Interviewer: A phenylalanine sits on a helix beside the last strand of our target, tRNA 2-thiouridine synthesizing protein D from Umboniibacter. An 89-residue minibinder is modelled against that site.

The target is: MKFSLLISCAPQLSEMHHNALSFAQAVLDSGHTLESVFFWGEGTSTALKTSVSPRDEHDAATLWRDIAALGGTDLNVCIASATRRGILNKSEAKRHDLPDATVASGFNIVGLGALIEAELSADRVVRF

The starting binder is: SSEEEEEEIFLKLLDELAENGESSSALLERLEEKGLDPKDVLRRFMKKFEVSKDEVVLEPDEDEMSKLSDEQRRKVYAVIIAYIEELYQ

Here is the predicted structure of the unmutated complex.
């Protein structure tokens, strides 16, 4: 089956986010396809490249990149949610006269159309 | 209590699944053979378990899930994926 995930929970301070990672790994381990992961709302903080917690031994962005490398999975971030939280790609940073992108490598800032396409393409969309 | 006994049975079956190379679908069948509803057992690991043909929403129960090893957690999700697969068809 083809799965895609929709994640609205913040990383590192929520067991829900850890469970989303475990689900994603289980999809791949079961021989299914994980096509995309769409981060929105509080979940977009996963993709902030400067988001480092001294209490967290594992960086959530790195864990998601590892999953994406294994499964060929797209890591997508809602542009509206991201902008509100200062998570910008190079073109969005330039639009706001900022010197650098703040989105972590391996994550794509996208509009709602990417979510709609994921819903049309995947057999199941699982929301966390 | 009987709910704790059902959870223990499920966790033992999960460990056997890994050791014997059994599919997650086989575990669902074994639960039914023991008179256990797979949805009710799986729901115990969740605060929200909305799984239907049209929608899958999962909210894990942090207290229950924190009792599991990372391996056991992944196996719980493998069984949930098998359950979703059966409903999709």
């Amino acid at each position: 089956m083809k799965f895609s995930l929709l994640i609205s929970c913040a990383p590192q301070l929520s067991e829900m986010h850890h469970n989303a990672l475990s689900f994603a790994q289980a999809v791949l381990d079961s021989g299914h396809t994980l096509e995309s992961v769409f981060f929105w709302g509080e979940g977009t903080s996963t993709a902030l490249k400067t988001s480092v917690s001294p209490r967290d031994e594992h960086d959530a962005a790195t864990l998601w990149r590892d999953i994406a490398a294994l499964g060929g999975t797209d890591l997508n971030v809602c542009i509206a949610s991201a902008t509100r939280r200062g998570i910008l790609n190079k073109s969005e940073a330039k639009r706001h006269d900022l010197p650098d992108a703040t989105v972590a490598s391996g994550f794509n800032i996208v509009g709602l159309g990417a979510l709609i396409e994921a819903e049309l393409s995947a057999d199941r969309v699982v929301r966390f | 209590s009987s709910e704790e006994e059902e959870e223990e049975i499920f966790l033992k079956l999960l460990d056997e699944l890994a050791e014997n190379g059994e599919s997650s679908s086989a575990l669902l069948e074994r639960l039914e053979e023991k008179g256990l509803d797979p949805k009710d057992v799986l729901r115990r690991f969740m605060k929200k378990f909305e799984v239907s043909k049209d929608e899958v929403v999962l909210e894990p129960d942090e207290d229950e899930m924190s009792k599991l090893s990372d391996e056991q957690r992944r196996k719980v999700y493998a069984v949930i994926i098998a359950y979703i697969e059966e409903l999709y068809q």

How are its mutants judged?

Designer: Every structure and outcome here is computed, with nothing measured at the bench. Each mutant is compared with the parent sequence, the best binder so far, and its replacements carry forward only if it improves on that parent.

Interviewer: Take p.Leu58Ile + p.Ala78Gln + p.Ile81Leu. Binder Leu58 and Ile81 both contact that phenylalanine, target Phe23, while Ala78 grazes target Ala26.

Designer: Predicted affinity is far lower, and no reliable pose emerges. The hydrophobic patch may be sensitive to side-chain shape, though these replacements cannot be separated.

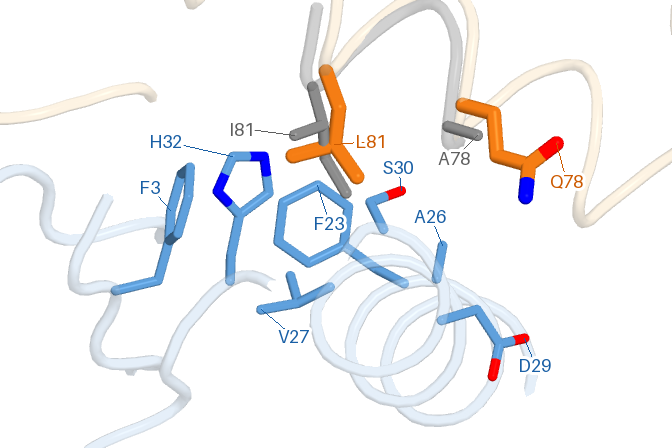
Binder p.Ile81Leu + p.Ala78Gln, with old side chains gray, new ones orange, and target residues including Phe23 and Ala26 blue. Here and below, any dashes link polar atoms that lie close in one sampled model; the text follows the consensus of the predictions, so the two can differ.

Interviewer: What about p.Ser52Trp + p.Arg73Lys + p.Ala78Leu? Ser52's backbone hydrogen-bonds to target Arg124, Arg73 salt-bridges target Glu15, and Ala78 makes little contact.

Designer: This mutant is less likely to bind, by the model. Leu78 rests against target Ala26 and Ser30, but Trp52 has no stable partner and Lys73 only skims the surface. The losses may outweigh the added packing.

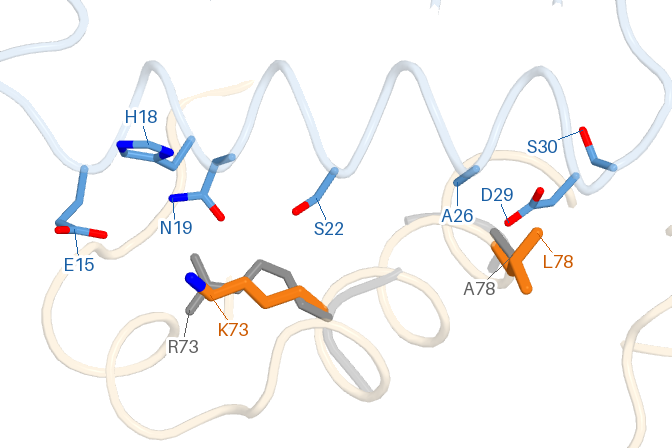
Binder p.Arg73Lys + p.Ala78Leu near target Glu15, Ser22 and Ala26.

Interviewer: And p.Val51Ile, where valine has no lasting target contact?

Designer: It is predicted to be harmless, with no gain. Isoleucine finds no partner either, which may explain the indifference.

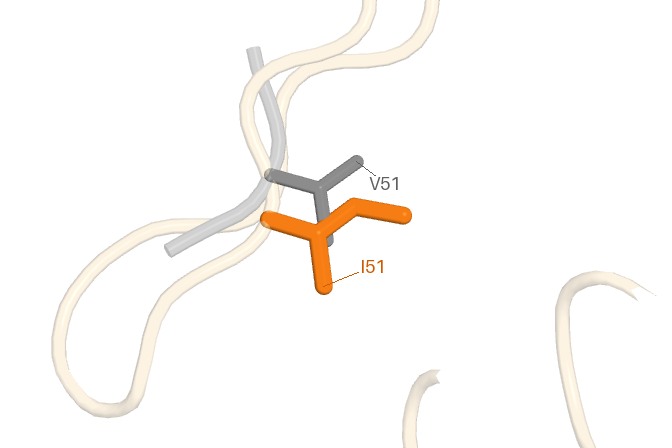
Binder p.Val51Ile, with no target residue close enough to draw.

Interviewer: Consider p.Leu58Glu + p.Pro60Ile + p.Ser66Asp. Leu58 lies against target Phe23, Val126 and Phe128, Pro60 meets target Met16 and Asn19, and Ser66 has no steady partner.

Designer: Predicted affinity is lower. The binder adopts another pose, with Glu58 hydrogen-bonding to target Gly113's backbone and Ile60 disengaged. A charge probably suits leucine's greasy site poorly.

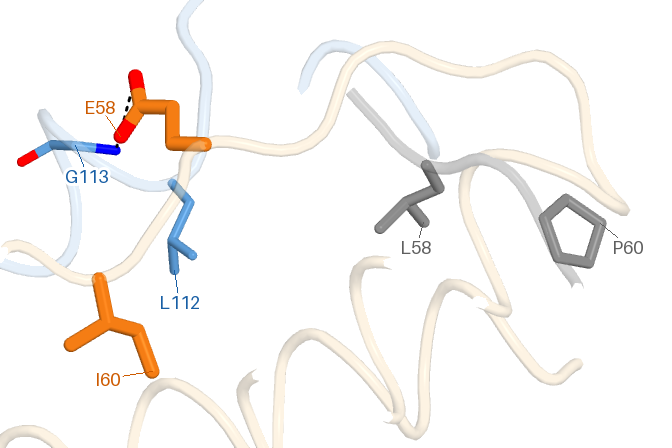
Binder p.Leu58Glu + p.Pro60Ile near target Leu112 and Gly113, with the old binder overlaid on the new pose.

Interviewer: How about p.Val56Gln + p.Met65His + p.Arg74Ser? The old residues touch target Val126, Asn19 and Ser22, respectively.

Designer: By the model, binding is much less likely, with no dependable pose. Polar glutamine may be a poor substitute for valine in the pairing strand, but any of the three could matter.

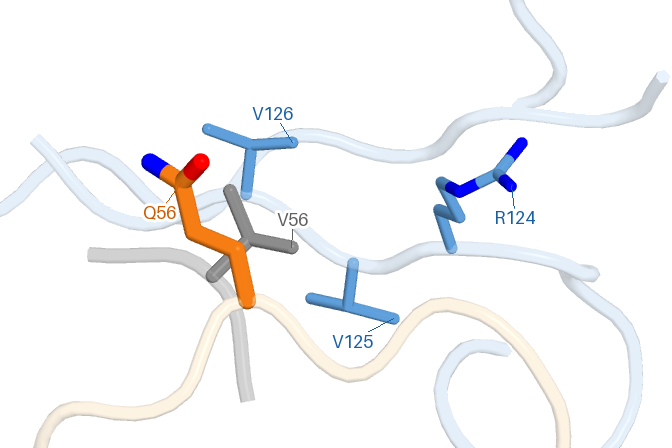
Binder p.Val56Gln beside target Arg124, Val125 and Val126.

Interviewer: In p.Leu11Glu + p.Asn20Glu + p.Met65Leu, only Met65 starts with a target partner, Asn19. What happens?

Designer: The combination is predicted to be very harmful, leaving the binder's placement uncertain. Altered packing at 65 or disruption of the binder's own fold could be responsible.

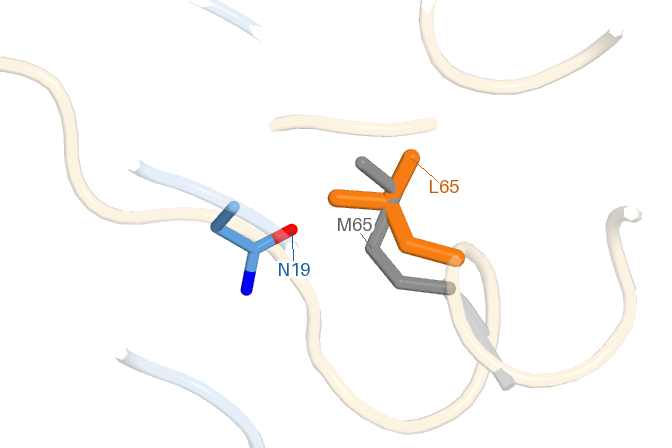
Binder p.Met65Leu beside target Asn19.

Interviewer: What of p.Glu62Ser? The glutamate leans on target Glu15 and hydrogen-bonds to its backbone.

Designer: Predicted affinity is about unchanged. Serine keeps the contact without the hydrogen bond, suggesting that bond is dispensable.

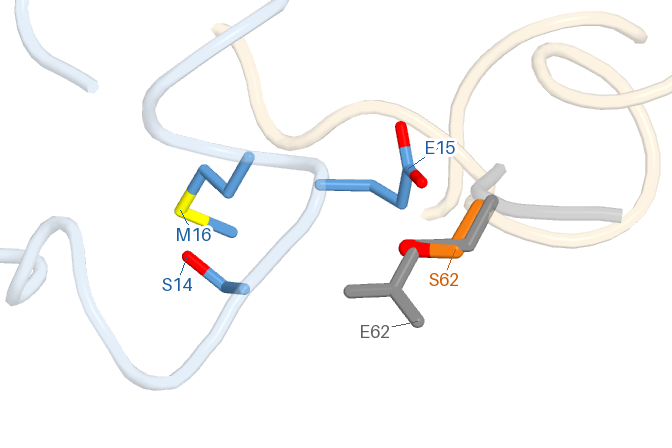
Binder p.Glu62Ser near target Ser14, Glu15 and Met16.

Interviewer: Take p.Asp54Glu + p.Ile84Leu + p.Tyr88Phe. All three old residues reach target Arg124, Asp54 only faintly, and Tyr88 also touches target Met1 and hydrogen-bonds to target Asp123.

Designer: Together they are predicted to be harmful. Phe88 retains only the Arg124 contact, while Glu54 and Leu84 merely brush the target. Looser packing and the missing hydroxyl are plausible causes.

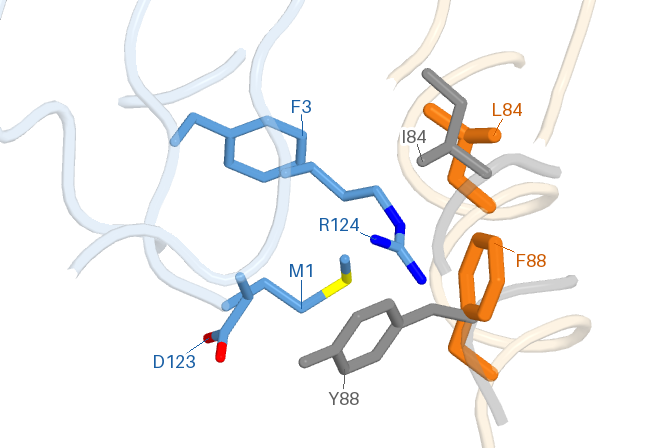
Binder p.Tyr88Phe + p.Ile84Leu near target Met1, Phe3, Asp123 and Arg124.

Interviewer: And p.Asp54Pro + p.Glu55Pro + p.Arg74Lys? Both acids graze target Arg124, and Arg74 contacts target Ser22 and Gln25.

Designer: Predicted affinity is much lower, and no pose is convincing. Proline constrains the backbone and lacks an amide hydrogen, so two together may distort the pairing strand.

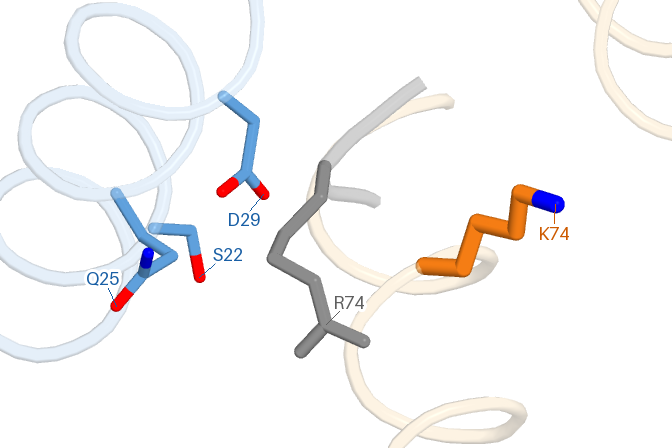
Binder p.Arg74Lys, overlaid on the earlier pose, near target Ser22, Gln25 and Asp29.

Interviewer: What does p.Glu62Leu do? Again, glutamate starts against target Glu15.

Designer: It is predicted to be helpful, and this mutant becomes the parent sequence. Leu62 stays against Glu15, and binder Asp54 and Val56 gain backbone hydrogen bonds with target Val125, although binder Arg73 loses its salt bridge. Serine also removes the charge, without benefit, so leucine's nonpolar bulk probably matters.

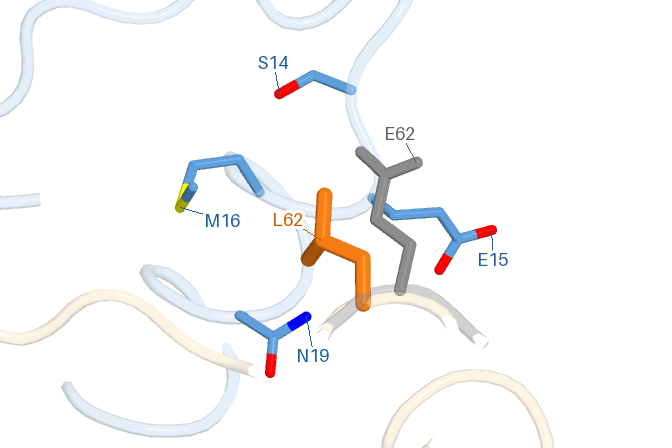
Binder p.Glu62Leu near target Glu15, Met16 and Asn19.

Interviewer: Consider p.Pro60Leu + p.Met65Phe + p.Ile81Ala. Pro60 and Met65 meet target Asn19, while Ile81 nestles among target Phe3, Phe23, Ala26 and Val27.

Designer: The model finds this mutant far less likely to bind and cannot place it reliably. Alanine may leave a cavity, while the larger residues may crowd Asn19.

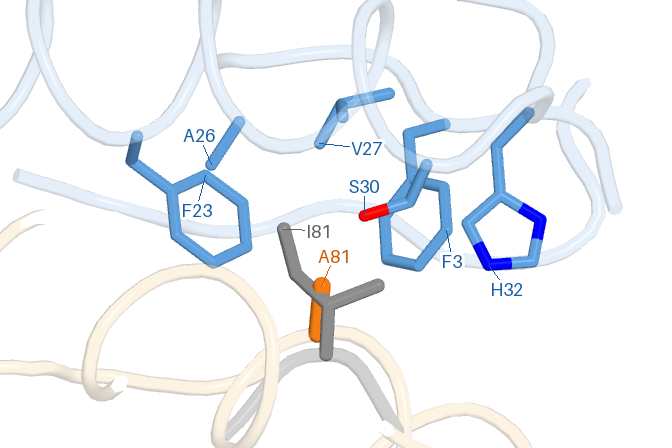
Binder p.Ile81Ala near target Phe3, Phe23, Ala26 and Val27.

Interviewer: How about p.Arg44Lys + p.Asp54Lys + p.Arg73Ile? Arg44 has no steady partner, Asp54 pairs with target Val125's backbone, and Arg73 touches target Asn19 and Ser22.

Designer: Predicted affinity is higher, so all three join the parent sequence. Lys54 keeps the pairing and adds hydrogen bonds to the backbones of target Glu119, Leu120 and Ala122. Lys44 stays unengaged and Ile73 makes only glancing contact. An amine suits a cluster of carbonyl oxygens, which could explain the gain, though no mutant isolates it.

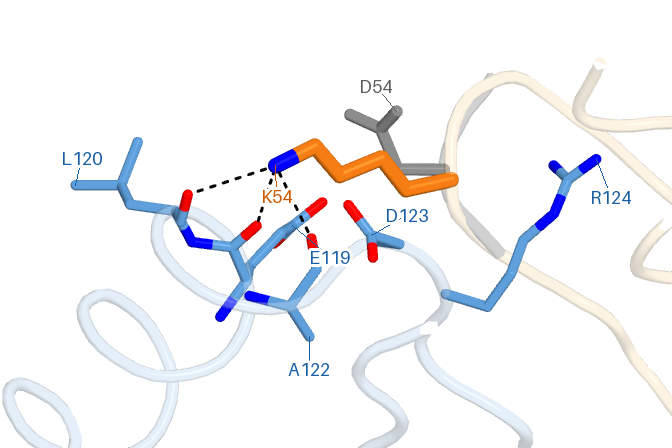
Binder p.Asp54Lys near target Glu119, Leu120 and Ala122.

Interviewer: Take p.Glu55Met + p.Tyr77Trp + p.Glu85His. Glu55 sits near the like-charged target Glu119, while Tyr77 and Glu85 hydrogen-bond to target Asn19 and His32, respectively.

Designer: Binding is less likely, by the model. Met55 reaches target Leu6 and Val125, and Trp77 hydrogen-bonds to target Ser22, but both original hydrogen bonds disappear. The new contacts apparently fail to compensate.

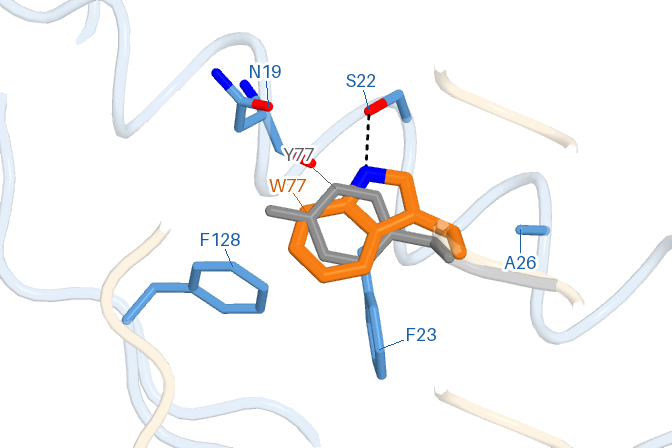
Binder p.Tyr77Trp near target Asn19, Ser22, Phe23 and Phe128.

Interviewer: And p.Ser66Arg + p.Ile81Met + p.Glu85Met? Ser66 brushes target Glu15, Ile81 occupies the hydrophobic patch, and Glu85 meets target Met1 and His32.

Designer: These are predicted to be very harmful. The pose shifts, and none of the new residues holds a target contact. Flexible methionine may fit the patch less well than branched isoleucine.

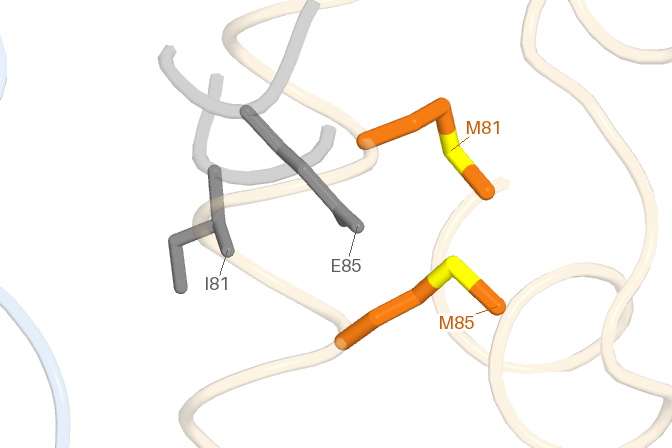
Binder p.Ile81Met + p.Glu85Met, with the old binder overlaid on the new pose and no target residue close enough to draw.

Interviewer: What of p.Val51Pro + p.Leu62Glu + p.Met65Leu? Leu62 contacts target Glu15 and Met16, while Val51 and Met65 skim target Arg124 and Asn19, respectively.

Designer: Predicted affinity is far lower, without a trustworthy pose. Reverting position 62 probably costs something, but the starting binder docks with glutamate there, so the other replacements are suspects too.

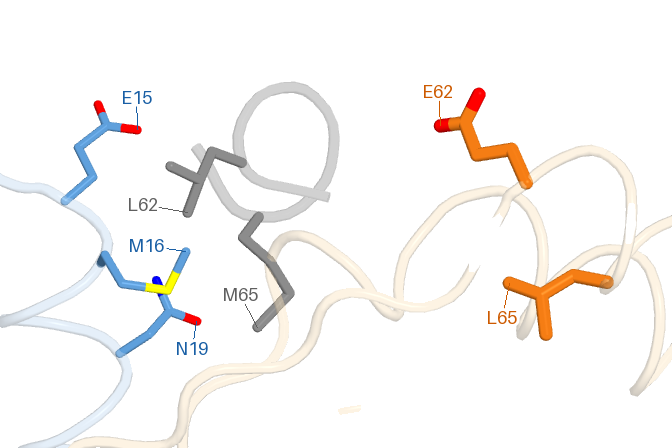
Binder p.Leu62Glu + p.Met65Leu, overlaid on the earlier pose, near target Glu15, Met16 and Asn19.

Interviewer: Consider p.Asp70Asn + p.Ile73Phe + p.Tyr77Phe. Asp70 hydrogen-bonds to target His18, Tyr77 to target Asn19, and Ile73 grazes both partners.

Designer: This mutant is much less likely to bind, by the model. Both hydrogen bonds vanish, Phe77 loses contact with target Phe128, and Phe73 adds no firm packing. That face of the target helix seems to favor specific polar partners.

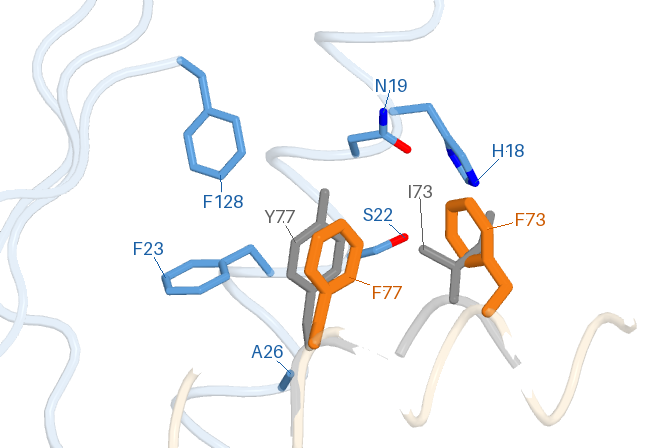
Binder p.Tyr77Phe + p.Ile73Phe near target His18, Asn19, Ser22 and Phe23.

Interviewer: What about p.Ile81Leu alone? Isoleucine touches target Phe3, Phe23, Ala26 and Val27.

Designer: It is predicted to be severely harmful, and no reliable pose remains. Leucine is the same size but branches farther from the backbone, so shape appears decisive. This replacement could also account for the first mutant's result.

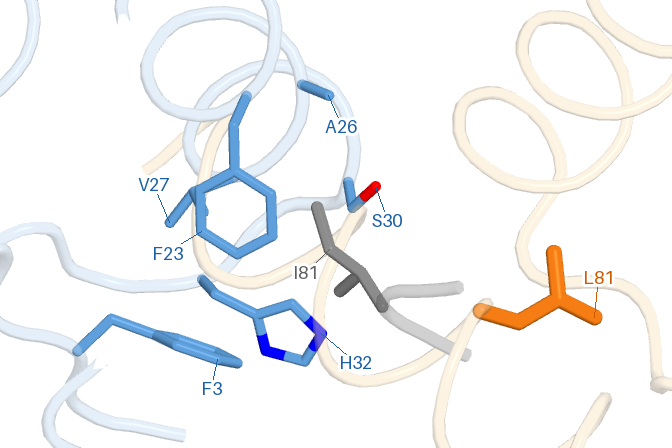
Binder p.Ile81Leu, overlaid on the earlier pose, near target Phe3, Phe23, Ala26 and Val27.

Interviewer: Take p.Ser24Leu + p.Leu62Ser + p.Glu85Leu. Ser24 brushes target His32, Glu85 hydrogen-bonds to it, and Leu62 rests on target Glu15 and Met16.

Designer: Predicted affinity is much lower, and the pose is unresolved. Losing both Glu85's hydrogen bond and Leu62's packing may be the cause.

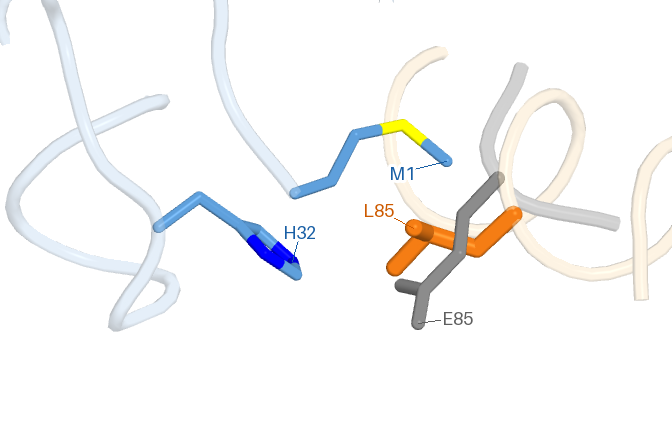
Binder p.Glu85Leu near target Met1 and His32.

Interviewer: And p.Glu7Lys + p.Ser52Thr + p.Tyr88Asp? Glu7 and Ser52 have no steady partners in this parent, while Tyr88 contacts target Met1, Asp123 and Arg124.

Designer: The mutant is more likely to bind, by the model, and becomes the parent sequence. Asp88 forms a salt bridge with target Arg124, Thr52 lightly touches that arginine, and Lys7 finds no partner. Charge pairing may outweigh the lost aromatic packing, though the three replacements share the credit.

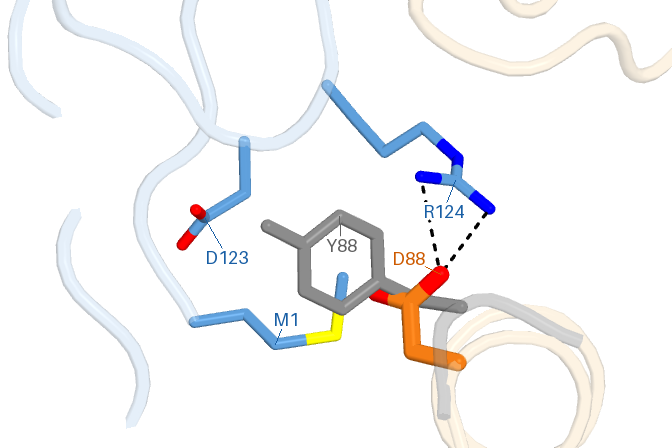
Binder p.Tyr88Asp near target Met1, Asp123 and Arg124.

Interviewer: Which design is best overall?

Designer: It carries p.Glu7Lys + p.Arg44Lys + p.Ser52Thr + p.Asp54Lys + p.Glu62Leu + p.Arg73Ile + p.Tyr88Asp. Its interface is confidently modelled, and its predicted affinity is far higher than the starting binder's.

Its sequence is: SSEEEEKEIFLKLLDELAENGESSSALLERLEEKGLDPKDVLRKFMKKFEVTKKEVVLEPDLDEMSKLSDEQIRKVYAVIIAYIEELDQ

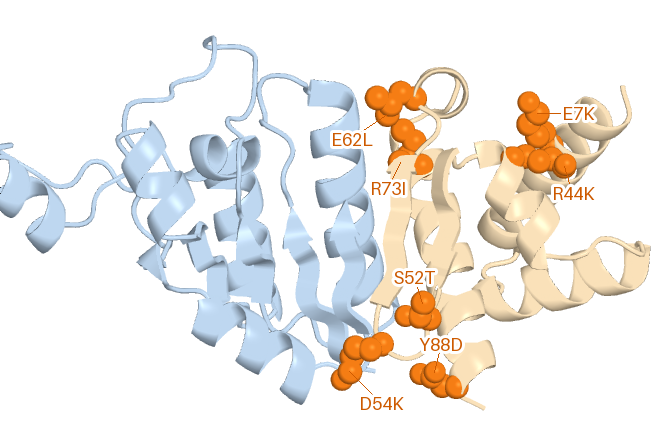
The whole final complex, with the target pale blue, the binder pale orange, and side chains that differ from the start as orange spheres.

Interviewer: What does this target want from a binder?

Designer: The predictions favor a strand that pairs with the backbone of target Val125 and Arg127, with nonpolar binder Val56, Leu58 and Pro60 covering the neighboring surface. From the binder's helix, they favor isoleucine specifically at 81 and tyrosine at 77, both against target Phe23, with the tyrosine also hydrogen-bonding to target Asn19.

Around that core, they favor leucine at 62. Evidence from combined replacements also supports lysine at 54 for the target's backbone carbonyls, and acids at 70, 85 and 88 facing target His18, His32 and Arg124. The predictions argue against reshaping binder Ile81 and, less directly, against charge at 58, prolines at 54 and 55, replacing Met65, or removing the hydrogen-bonding groups at 77 and 85.